Biochemist: The target is the regulatory protein RecX from Pseudomonadota, possibly a single domain of it, and the binder is an 84-residue minibinder.

Target sequence: MGLFSWFSANEEVDLFAKTLAQDIAKRYPPSMDTAPEKKISANRLTKILEDAYAKAKRFNQEKALGMYRKAKFGNTFRWELKELGYSKEFIEVATEGLIVHLSRK

Starting binder: SSRIEALLEELARELGPNSSVRLRLNPEPEGDDGLPEYYFIAVIDGFFFADSIRTNDEAELARQMRAAFEKFVAAFERFERERQ

Where does the binder sit?

Structural biologist: On a mostly helical site, where the target's hydrophobic M67, Y68, I99 and V100 lie among charged residues such as E96 and R104. The structures are computer models, and every binding outcome is predicted from them, not measured. Each candidate is compared with the parent, the best design so far.

Biochemist: Could E to S at position 37 give the binder a tighter hold?

Structural biologist: No, a looser hold is predicted. E37, in strand 2, grazes target R104 and K105, while serine keeps no steady contact. Binder E28 gains a salt bridge to R104, but R22 and E30 lose theirs, and S52 loses a hydrogen bond.

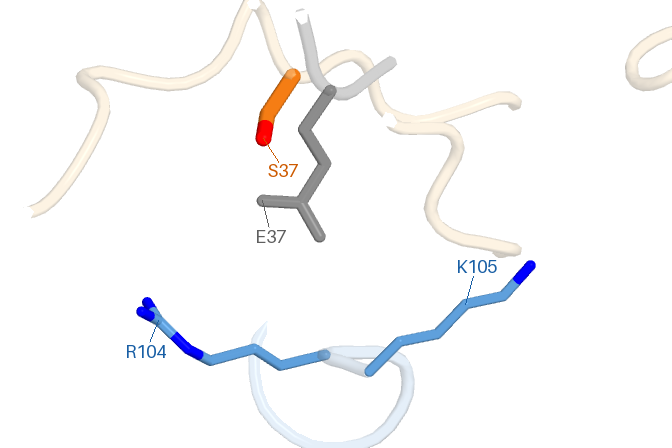
E to S at position 37 beside target R104 and K105, with the old side chain gray, the new one orange and target residues blue. Dashes in these pictures mark polar contacts in a single prediction; the text follows the consensus of the predictions, so the two can differ.

Biochemist: What is the expected outcome of E to L at position 28?

Structural biologist: Probably diminished binding. This loop glutamate has no steady target contact, and the candidate cannot be placed confidently, so contacts leave the loss unexplained.

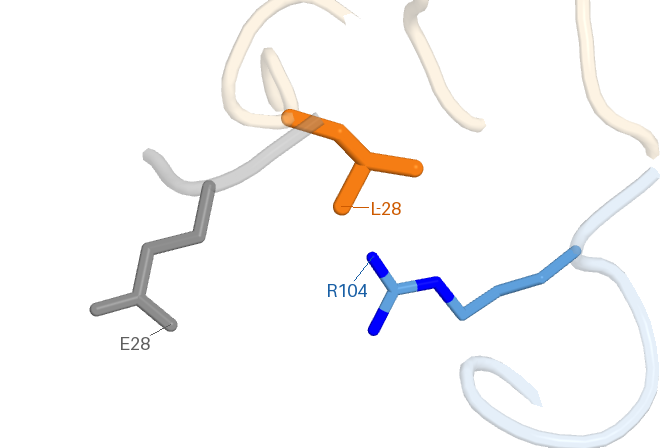
E to L at position 28, overlaid on the parent's pose near target R104.

Biochemist: Evaluate the effect of R to L at position 24 on affinity.

Structural biologist: No discernible effect is predicted. R24, in strand 1, forms a salt bridge with target E96, which leucine only brushes. That bridge seems dispensable, perhaps because binder R22 also pairs with E96.

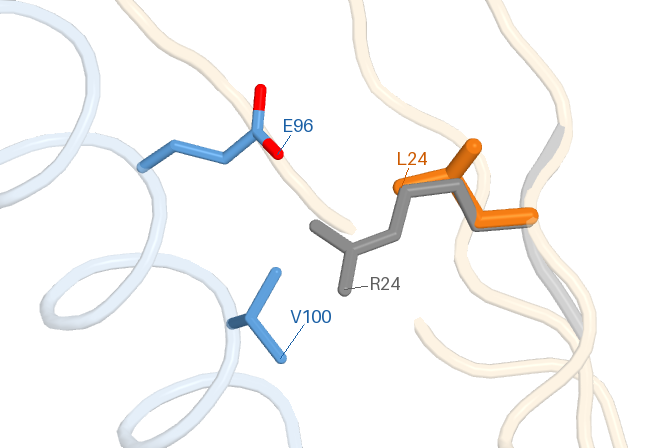
R to L at position 24, with target E96 and V100.

Biochemist: Could F to S at position 49 tighten the hold?

Structural biologist: No, the modelled hold loosens. F49, in strand 3, rests against target M67, whereas serine scarcely reaches M67, A71 and I99, probably leaving that hydrophobic patch poorly covered. Binder S52 also loses its hydrogen bond to the target's S103 backbone.

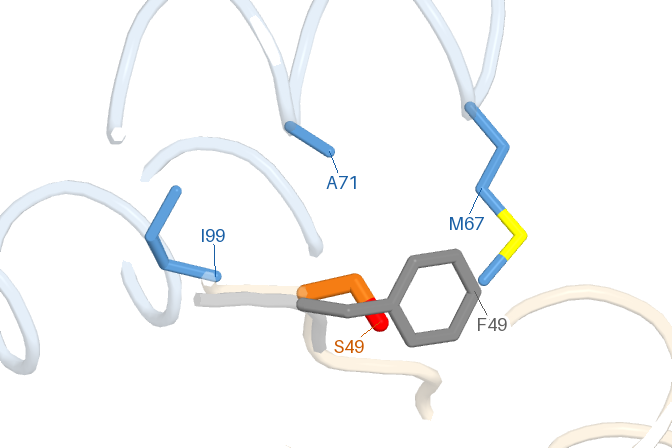
F to S at position 49, with target M67, A71 and I99.

Biochemist: What should we expect from R to N at position 22?

Structural biologist: Probably unchanged binding. Strand 1 gives up a salt bridge to target E96, and asparagine finds no lasting partner. Apparently either arginine can be spared individually.

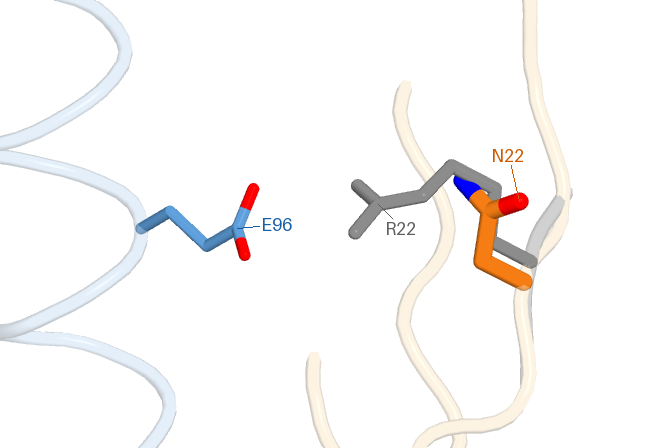
R to N at position 22, with target E96.

Biochemist: How does A to T at position 50 affect affinity?

Structural biologist: Predicted affinity falls sharply. A50, in strand 3, sits against target I99. The candidate has no reliable pose, but threonine's branched side chain may need more room than is available.

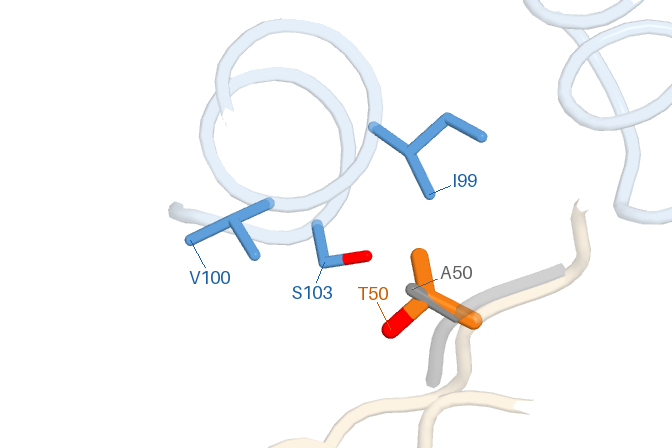
A to T at position 50, with target I99, V100 and S103.

Biochemist: Could F to E at position 79 strengthen the grip?

Structural biologist: No, a far looser grip is predicted. F79, in helix 2, leans on target N75. The candidate's placement is uncertain, though trading a hydrophobic ring for a carboxylate plausibly costs packing.

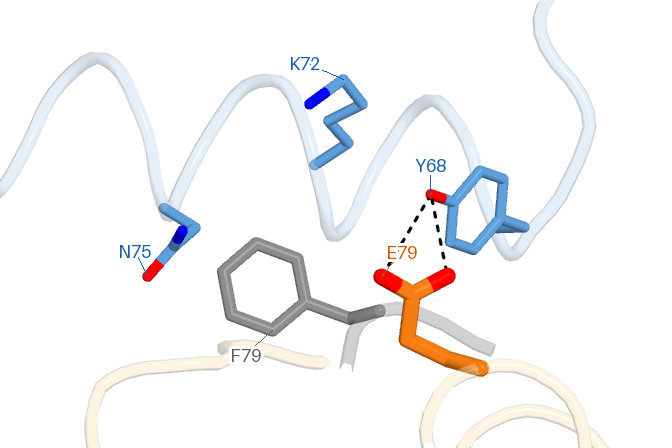
F to E at position 79, with target Y68, K72 and N75.

Biochemist: What is the likely outcome of A to V at position 50?

Structural biologist: Much weaker binding is expected, with no trustworthy pose. Valine is shaped like threonine but lacks its hydroxyl, so bulk beside target I99 is a likelier problem than polarity.

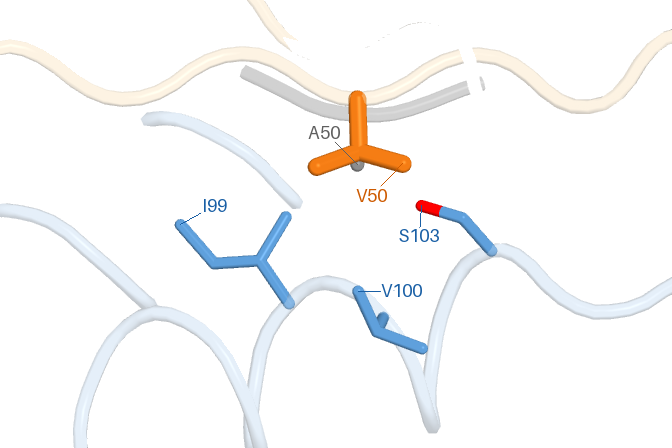
A to V at position 50, with target I99, V100 and S103.

Biochemist: Evaluate F to D at position 49.

Structural biologist: Computed affinity drops steeply. The ring that meets target M67 is gone, and no dependable pose emerges. As with serine, hydrophobic contact is presumably lost, and burying a charge could add to the cost.

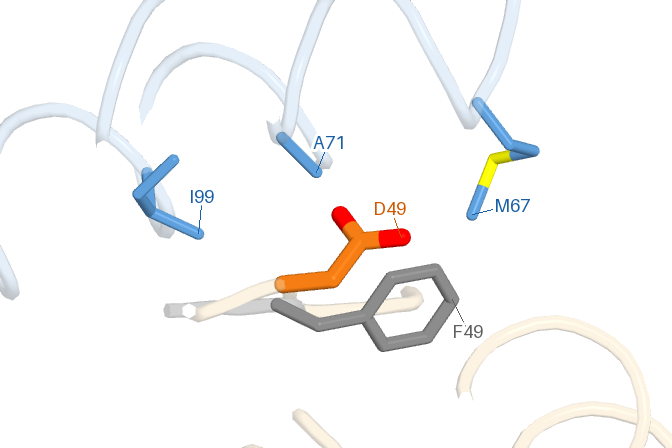
F to D at position 49, overlaid on the parent's pose with target M67, A71 and I99.

Biochemist: Could I to M at position 41 give a firmer hold?

Structural biologist: No, the predicted hold is looser. I41, in strand 2, nestles against target E96 and V100. Flexible methionine may fit less well than a branched residue suited to strands, but its pose is uncertain.

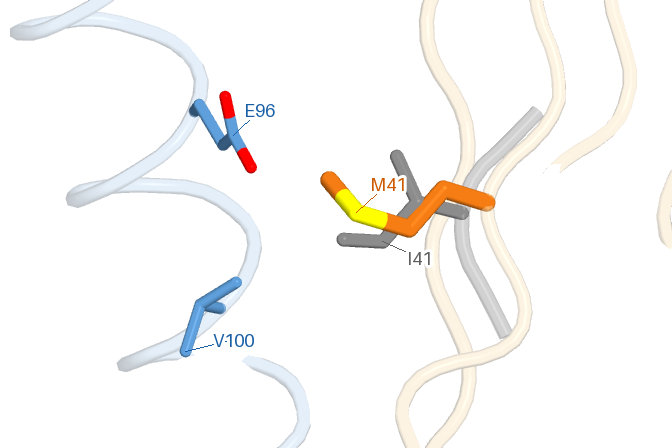
I to M at position 41, with target E96 and V100.

Biochemist: What is expected from F to Y at position 76?

Structural biologist: Probably improved binding, and this candidate replaces the starting design as parent. Neither ring at this helix 2 position steadily touches the target, and binder A75 loses contact with target Y68, so the contacts do not explain the gain.

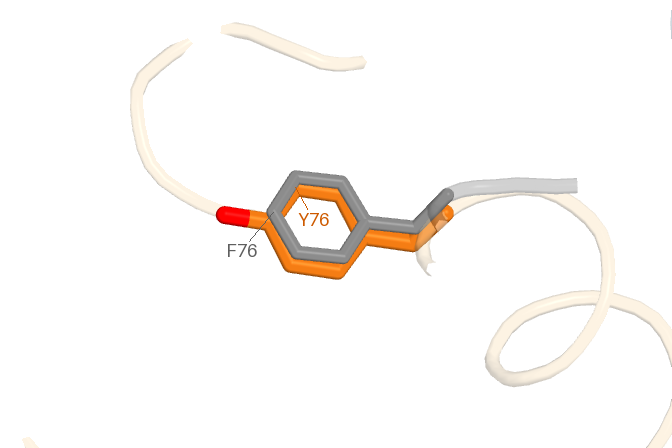
F to Y at position 76, with no target residue close enough to draw.

Biochemist: What does G to D at position 46 do to affinity?

Structural biologist: Predicted affinity decreases. The loop glycine skims target N75 and R78. Aspartate forms a salt bridge with R78, and binder E30 adds packing against target R104. Those gains cannot explain a loss; perhaps the loop needs glycine's backbone freedom.

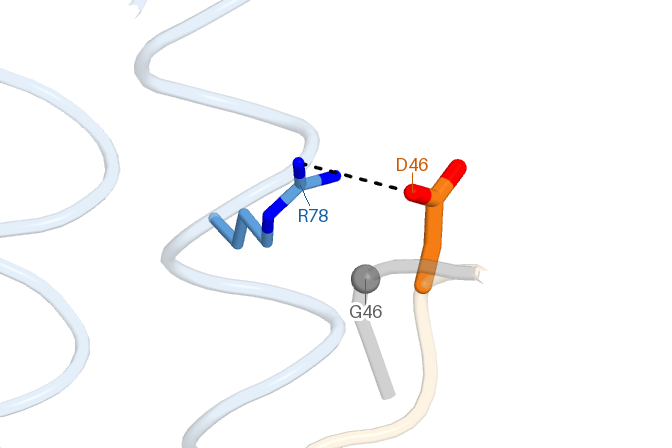
G to D at position 46, with target R78.

Biochemist: Could E to L at position 30 tighten the hold?

Structural biologist: No, the modelled hold stays similar. The loop loses its salt bridge to target R104, and leucine makes no steady contact. Binder S52 loses hydrogen bonds to target S103 and K105, while binder F79 gains contact with target Y68, possibly compensating.

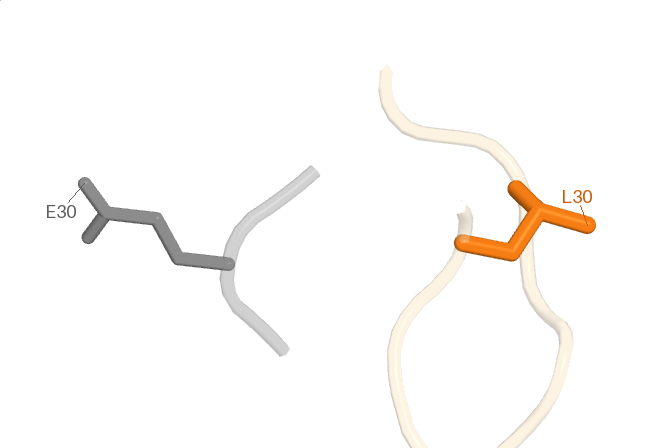
E to L at position 30, with the parent overlaid on the new pose and no target residue close enough to draw.

Biochemist: What is the expected outcome of F to R at position 48?

Structural biologist: Greatly improved binding is predicted, making this the new parent. F48, in strand 3, lies against target R78, E92, T95 and E96. Arginine keeps the T95 and E96 packing and adds a salt bridge to E96, so a long chain with a positive tip seems to suit this acidic patch. The binder's G46 backbone also gains a hydrogen bond to target R78, and binder A75 again meets target Y68.

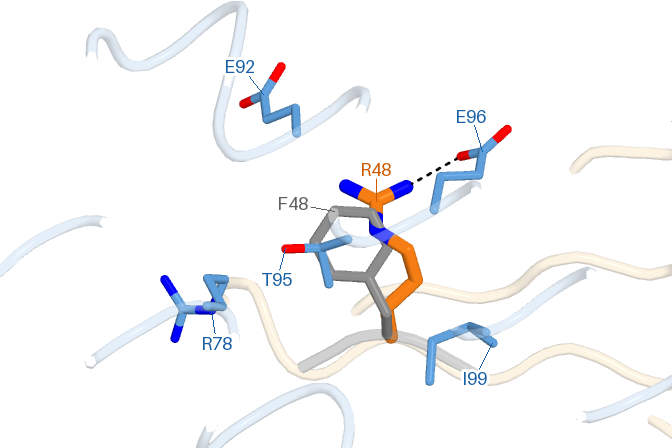
F to R at position 48, with target R78, E92, T95, E96 and I99.

Biochemist: Evaluate F to L at position 79.

Structural biologist: Predicted affinity increases, and the substitution is carried forward. Leucine lies against target Y68 and K72 instead of N75. Given the glutamate result, hydrophobic character may matter more than a ring. Binder R48, F49 and F72 gain contacts with target I99, A71 and M67 respectively, while binder F47 leaves A71 and D51 leaves M67.

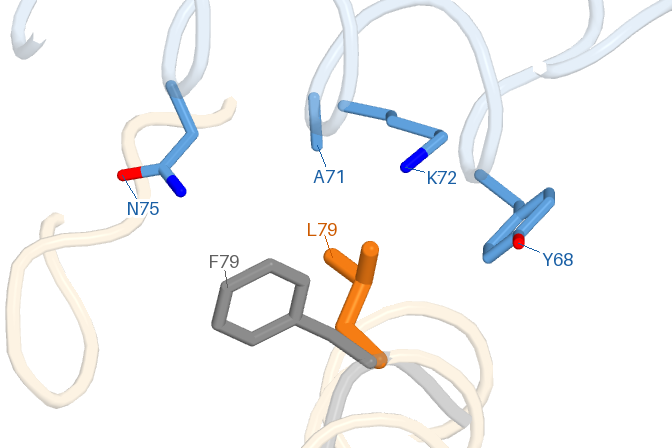
F to L at position 79, with target Y68, A71, K72 and N75.

Biochemist: Could R to H at position 48 give a tighter hold?

Structural biologist: No, a similar hold is predicted, so arginine stays. Histidine keeps the packing against target T95 and I99, and its hydrogen bond to E92 may offset the lost E96 salt bridge.

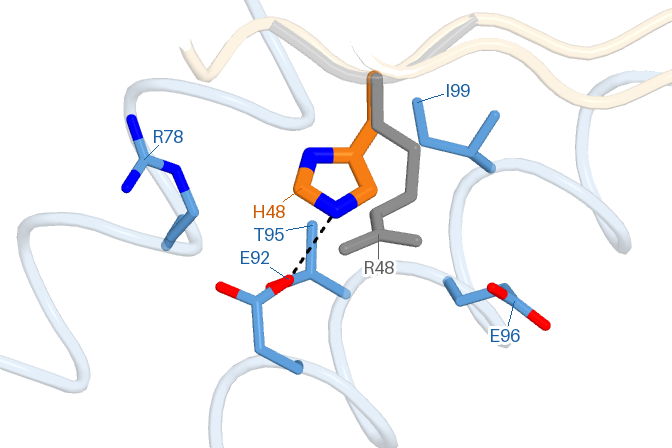
R to H at position 48, with target R78, E92, T95, E96 and I99.

Biochemist: What should we expect from P to D at position 29?

Structural biologist: Probably unchanged binding, so the parent stands. The loop proline only grazes target R104, and aspartate makes no steady contact despite its complementary charge.

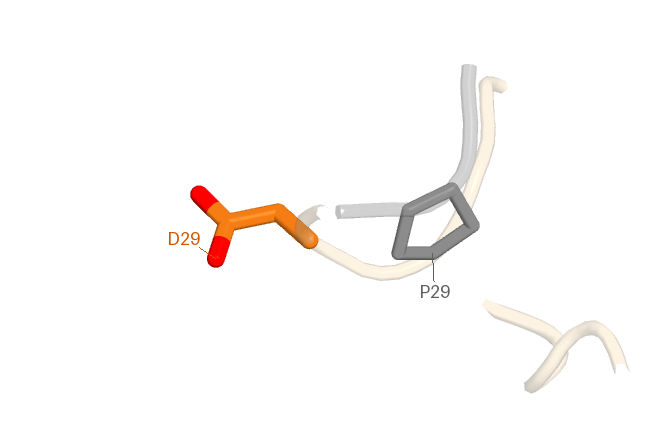
P to D at position 29, with the parent overlaid on the new pose and no target residue close enough to draw.

Biochemist: Which design comes out best overall?

Structural biologist: The one combining F to Y at position 76, F to R at position 48 and F to L at position 79. Its interface is confidently modelled, and its predicted binding is far better than the starting design's.

Final binder: SSRIEALLEELARELGPNSSVRLRLNPEPEGDDGLPEYYFIAVIDGFRFADSIRTNDEAELARQMRAAFEKFVAAYERLERERQ

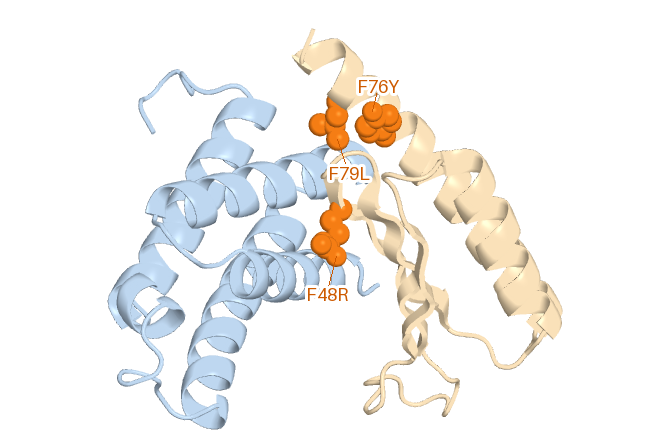
The final complex, with the target pale blue, the binder pale orange and the substituted side chains as orange spheres.

Biochemist: So what does this target want from a binder?

Structural biologist: The predictions favor an interface centred on strand 3: arginine or histidine at position 48 to pair with target E96 or E92, phenylalanine at 49 over target M67 and A71, and a small alanine at 50 against target I99 and V100. Around it, they favor isoleucine at 41, glycine at 46, glutamate at 37 near target R104, and leucine at 79 against target Y68 and K72. Binder Y76 and E28 are also preferred, for unclear reasons.

They disfavor branched side chains at 50, small polar or acidic ones at 49, and glutamate at 79. Salt bridges alone are a poor guide: those from binder positions 22, 24 and 30 each appear expendable, and adding one through aspartate at 46 comes with weaker predicted binding.